Designing a minibinder for ribosomal protein S9

The binder covers a β-sheet face of ribosomal protein S9 from Euphyllophyta, along with nearby loops and the edges of helices. This surface mixes nonpolar side chains with lysines and arginines. Every structure and outcome here comes from computer prediction, not from an assay.

Target sequence: MAEKAVESVQCFGRKKTAVAVTHCKRGRGLIKINGCPIELVEPEILRFKAVEPILLLGRHRFAGVDMRIRVKGGGHTSQIYAIRQSIAKALVAFYQKYVDEQSKKDIKDVLAK

Starting binder, 81 residues: DDDDKYSLDAVLYYGGIANALKRAGSKEEANRLIKEALEEAGDPDWEIHFNDEEEFEKFSKEFRALNREMMRKYREQLANQ

Backbone model:
Amino acid sequence: MAEKAVESVQCFGRKKTAVAVTHCKRGRGLIKINGCPIELVEPEILRFKAVEPILLLGRHRFAGVDMRIRVKGGGHTSQIYAIRQSIAKALVAFYQKYVDEQSKKDIKDVLAK
Amino acid sequence: DDDDKYSLDAVLYYGGIANALKRAGSKEEANRLIKEALEEAGDPDWEIHFNDEEEFEKFSKEFRALNREMMRKYREQLANQ
């Protein structure tokens, strides 16, 4: 079986004692946090905050990647902020490495707000 | 939840990854050592995988710096109990 290395990056984010590490690879738009699909994150208000970067950037930018996130430490709110930071950094890094610099700049400009 | 304190679980998990990165002399060795560290931590279904040396070196430098700060604060935490 001939197989090429999967296009991937990893980045991490932090808030207080919370640390989140995101492994982002070429895929079909899957996002999981500690094995749980992002749509099932509790409580609901934190689920909304976790999906916010995806809505801001547009779902189409995530449709070609899978992101798997591990987060530990801190409280629920700090974990969500760390997760958001980690996702944003991973997407920027993925576009820079495997797509193009202009698309990366467009994403950074949106995130800068 | 307690945002002021590092848990032992977090320290062991991130410390294991940082130690693997410190020991590795190449991206191939880092990929192997991290996979072993994640299996020991009971998390074999997740991965960190470097496709080139520059990616490995950047991540290693940054993550190890975070781990040093975490260890410093954890030691302070224990001394203040």

Each variant is compared with the parent, the best design so far.

1. Binder L66, in the third helix, rests against target F12, R14 and V19. Is L to F at position 66 predicted to enhance affinity, reduce it or be neutral? It reduces predicted affinity, and the parent stays. The ring reaches the same residues, so the contacts do not explain the loss, though it may be too bulky here.

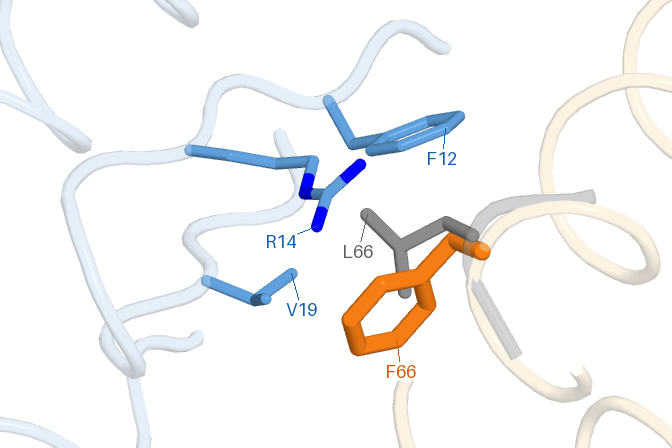
L to F at position 66 beside target F12, R14 and V19, with the old side chain gray, the new one orange and target residues blue. The close-ups each come from a single predicted structure, whose polar contacts are dashed; the discussion ignores those that don't recur across predictions.

2. Binder D1, at the chain's tip, only grazes target G74, G75 and H76. How is predicted binding affected by D to S at position 1? Positively, and this variant becomes the parent. Serine makes no lasting contact with the target, so the contacts leave the gain unexplained.

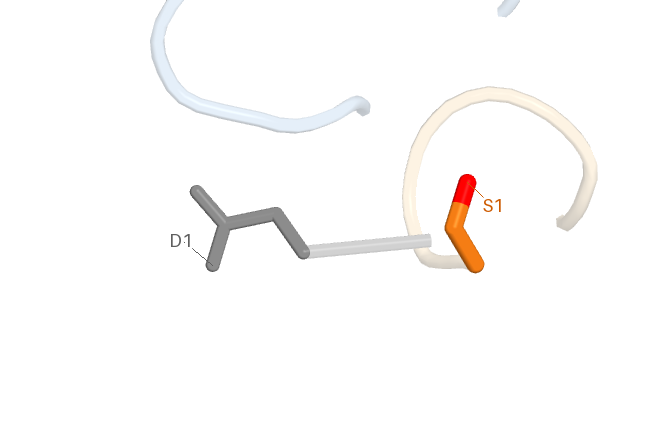
D to S at position 1, with the old binder laid onto the new pose and no target residue near enough to draw.

3. Binder F50, in a loop, lies against target Q10. Would a variant with F to G at position 50 be expected to beat the parent? Probably not; it falls far short. Glycine makes backbone hydrogen bonds with target S8, K97 and Y98, but binder H49 and N51 lose theirs to target Q10 and V6. The ring probably helps hold this loop in shape.

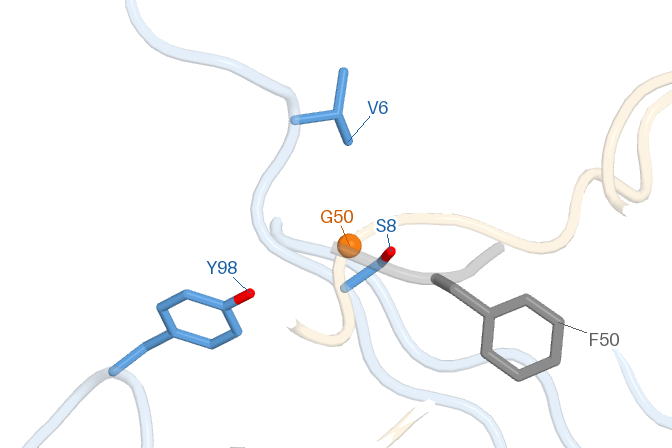
F to G at position 50 near target V6, S8 and Y98, with the old binder laid onto the new pose.

4. Binder W46, in the same loop, sits on target V21, R68 and R70 and hydrogen-bonds to the R68 backbone. Is predicted binding weaker or stronger with W to M at position 46? Probably neither, so the parent stays. Methionine loses the hydrogen bond but keeps those neighbors and adds target T22 and I69. Flexible nonpolar packing seems an adequate substitute.

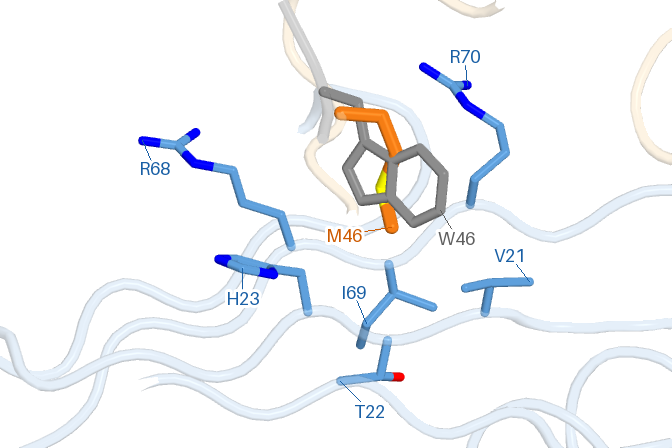
W to M at position 46 among target V21, T22, H23, R68, I69 and R70.

5. Binder E47, also in this loop, leans on target H23. What does E to N at position 47 do to predicted binding? It erodes it. Asparagine trades that packing for a backbone hydrogen bond with H23. It is shorter and uncharged, which may matter with target K25 nearby.

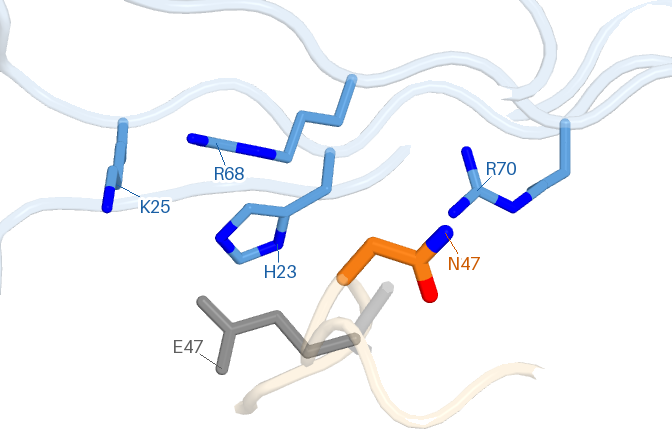
E to N at position 47 near target H23, K25, R68 and R70.

6. Binder E62, in the third helix, touches target F12. Is E to D at position 62 predicted to be affinity-enhancing, affinity-reducing or neutral? Strongly affinity-reducing. Aspartate still touches F12, so the contacts say little about why. It has less carbon to lay against the ring and suits helices less well, and either could contribute.

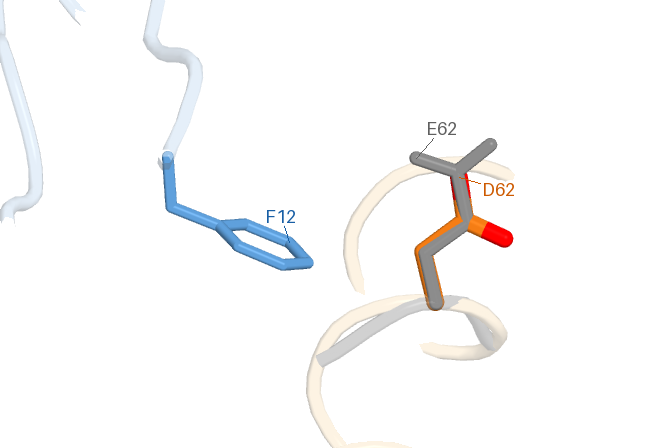
E to D at position 62 beside target F12.

7. Binder F50 packs against target Q10. How does F to S at position 50 affect predicted binding? Very negatively. The variant has no reliable modelled pose, so its contacts cannot be read. Together with glycine, it suggests that a small residue cannot replace this ring.

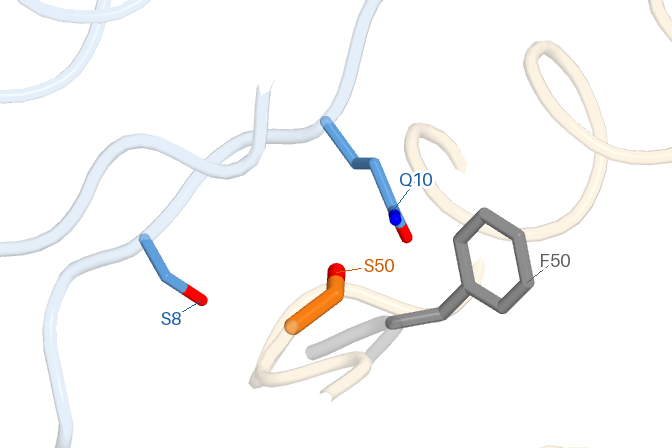
F to S at position 50 near target S8 and Q10.

8. Binder E47 rests on target H23. If a variant with E to K at position 47 were built, would it be expected to outbind the parent? Probably not; it trails by a wide margin. Lysine still lies against H23, but its positive charge may be repelled by target K25.

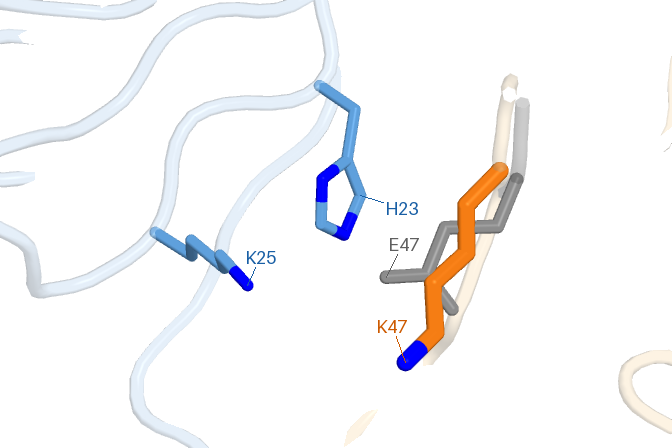
E to K at position 47 beside target H23 and K25.

9. Binder L66 contacts target F12, R14 and V19. Is L to Q at position 66 predicted to weaken or strengthen binding? Most likely to weaken it, and greatly. Glutamine keeps F12 and R14 but loses V19. With phenylalanine also falling short, the spot seems to suit a nonpolar side chain of leucine's size.

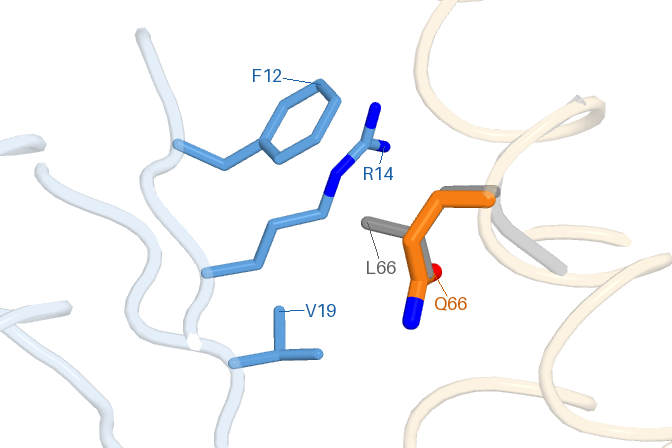
L to Q at position 66 beside target F12, R14 and V19.

10. Binder Y14, in the first helix, lies on target V19 and K72 and hydrogen-bonds to their backbones. Briefly, how does Y to F at position 14 change predicted binding? It boosts it, and this variant becomes the parent. The hydrogen bonds go, but the ring adds target V21. Binder Y13, W46 and F63 also gain packing on target R70, H23 and V21, respectively. Losing the hydroxyl may let these surfaces fit more closely.

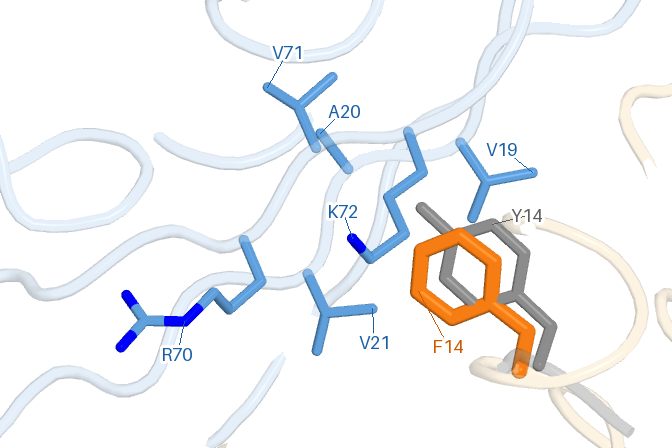
Y to F at position 14 among target V19, A20, V21, R70, V71 and K72.

11. Binder W46 now touches target V21, H23, R68 and R70 and still bonds to the R68 backbone. In this parent, is W to M at position 46 predicted to enhance affinity, reduce it or be neutral? Neutral, so tryptophan stays. Methionine gives up H23 and the hydrogen bond but gains target T22. At target V21, binder I48 gains contact as F59 loses it, and these trades apparently balance.

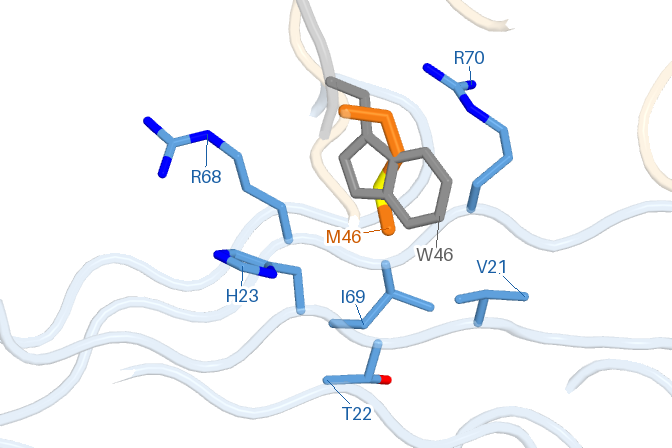
W to M at position 46 beside target V21, T22, H23, R68, I69 and R70.

12. Binder F63, in the third helix, spans target F12 and V21. How is predicted binding affected by F to L at position 63? Negatively, by a large margin. Leucine retains only F12, and binder W46 loses target H23. The larger ring seems necessary to fill this nonpolar patch.

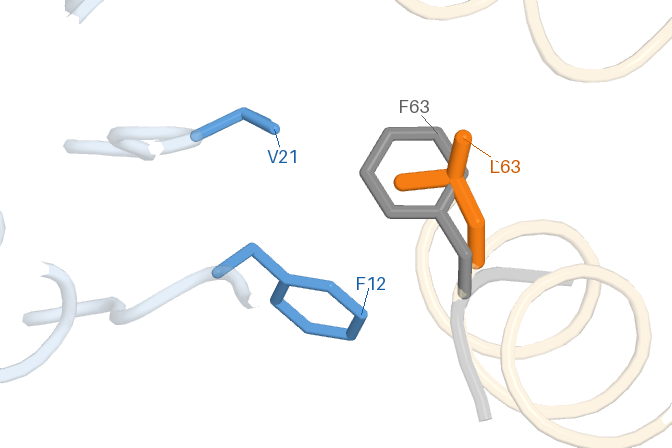
F to L at position 63 beside target F12 and V21.

13. Binder E47 sits against target H23. Would a variant with E to V at position 47 be expected to beat the parent? Probably not; it falls short. Valine packs against H23 and adds a backbone hydrogen bond there, while binder W46 loses its bond to target R68. Touching H23 is apparently not enough without the acidic group.

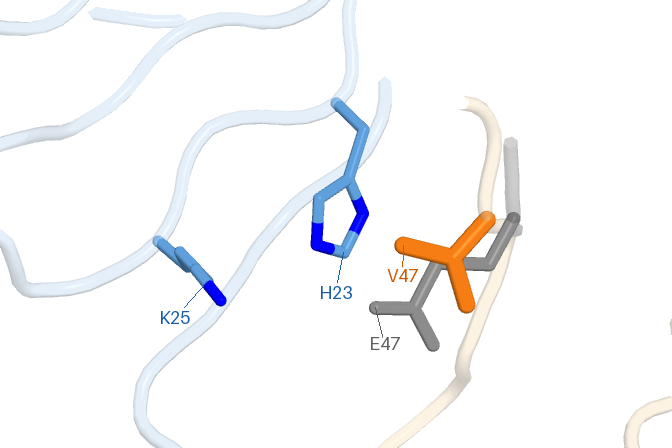
E to V at position 47 beside target H23 and K25.

14. Binder K5, in the opening loop, makes a backbone hydrogen bond with target T17. Is predicted binding weaker or stronger with K to N at position 5? Probably neither, and lysine stays. Asparagine only brushes T17, which suggests that the bond contributes little.

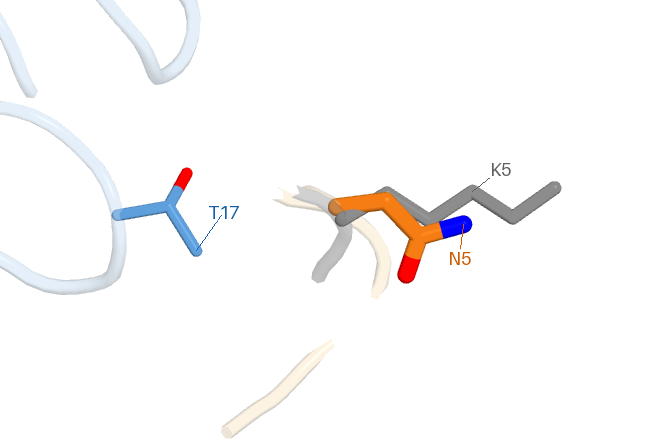
K to N at position 5 near target T17.

15. Binder D3, in the same loop, touches target K16 and hydrogen-bonds with T17, G75 and S78. In short, what does D to E at position 3 do to predicted binding? It leaves it about as is, so the parent stays. Glutamate keeps only the backbone bond with T17 and rests on G75. The exact bonding pattern here seems unimportant.

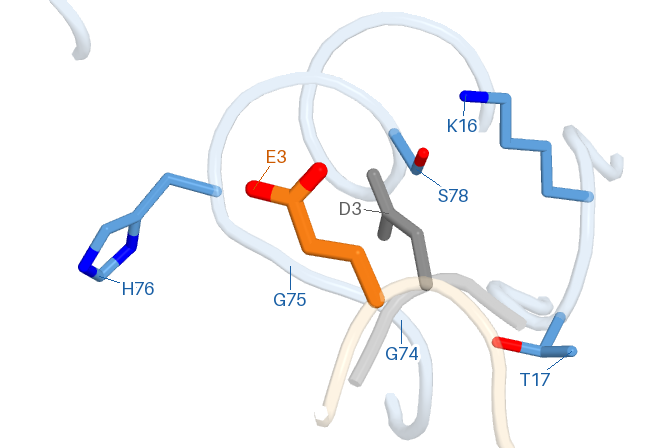
D to E at position 3 among target K16, T17, G74, G75, H76 and S78.

16. Binder E47 packs against target H23. Is E to D at position 47 predicted to be affinity-enhancing, affinity-reducing or neutral? Affinity-reducing. Aspartate swaps the packing for a backbone hydrogen bond, and binder W46 and F59 lose target H23 and V21, respectively. Since the charge is preserved, glutamate's length probably matters too.

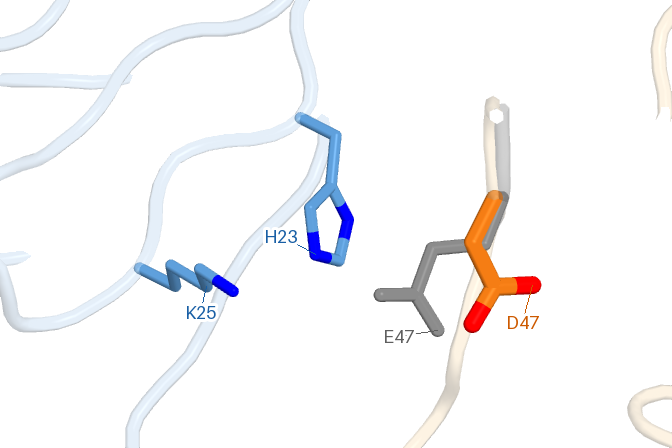
E to D at position 47 beside target H23 and K25.

17. Binder F14 lies on target V19, V21 and K72. How does F to W at position 14 affect predicted binding? It hardly does, so phenylalanine stays. Tryptophan adds target R70 and V71, but binder Y6, D9 and Y13 lose contacts with target R14, K72 and R70, respectively. The bigger ring seems to gain at its neighbors' expense.

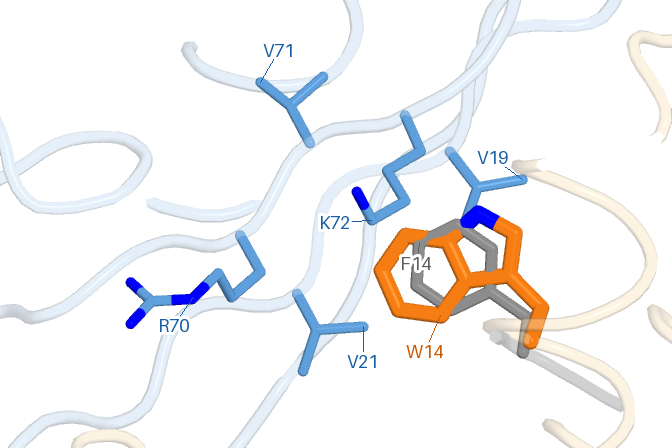
F to W at position 14 among target V19, V21, R70, V71 and K72.

The best design carries D to S at position 1 and Y to F at position 14. It is predicted to bind better than the starting design, with a confidently modelled interface.

Final binder: SDDDKYSLDAVLYFGGIANALKRAGSKEEANRLIKEALEEAGDPDWEIHFNDEEEFEKFSKEFRALNREMMRKYREQLANQ

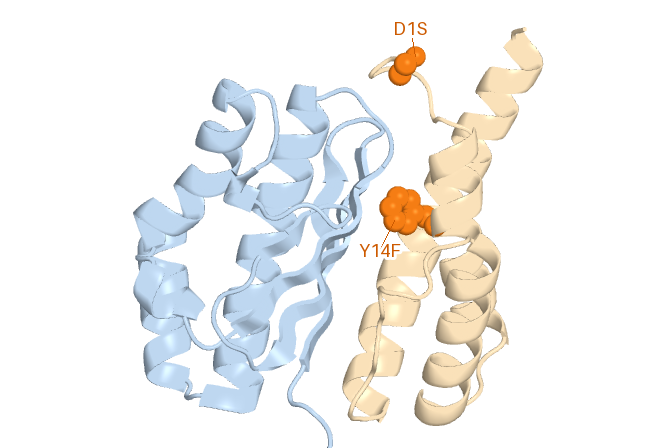
The final complex, with the target pale blue, the binder pale orange and side chains that differ from the start as orange spheres.

The predictions favor well-fitted nonpolar cover over target F12, V19 and V21. On the binder, that means phenylalanine at 63, leucine at 66, and phenylalanine or tryptophan rather than tyrosine at 14. They also favor phenylalanine at 50 against target Q10, and glutamate at 47 and 62 against target H23 and F12. Binder position 46 accepts tryptophan or methionine, positions 3 and 5 tolerate the mutations tried, and serine is preferred to aspartate at 1.

Around the edge, binder D9, D43 and E69 form modelled salt bridges with target K72, R70 and R14, respectively, and binder D52 and E55 pair with target K97, though no variant tests these residues. The predictions argue against small residues at binder position 50, leucine at 63, a polar or bulkier residue at 66, shortened acids at 47 and 62, and neutral or especially positive side chains at 47.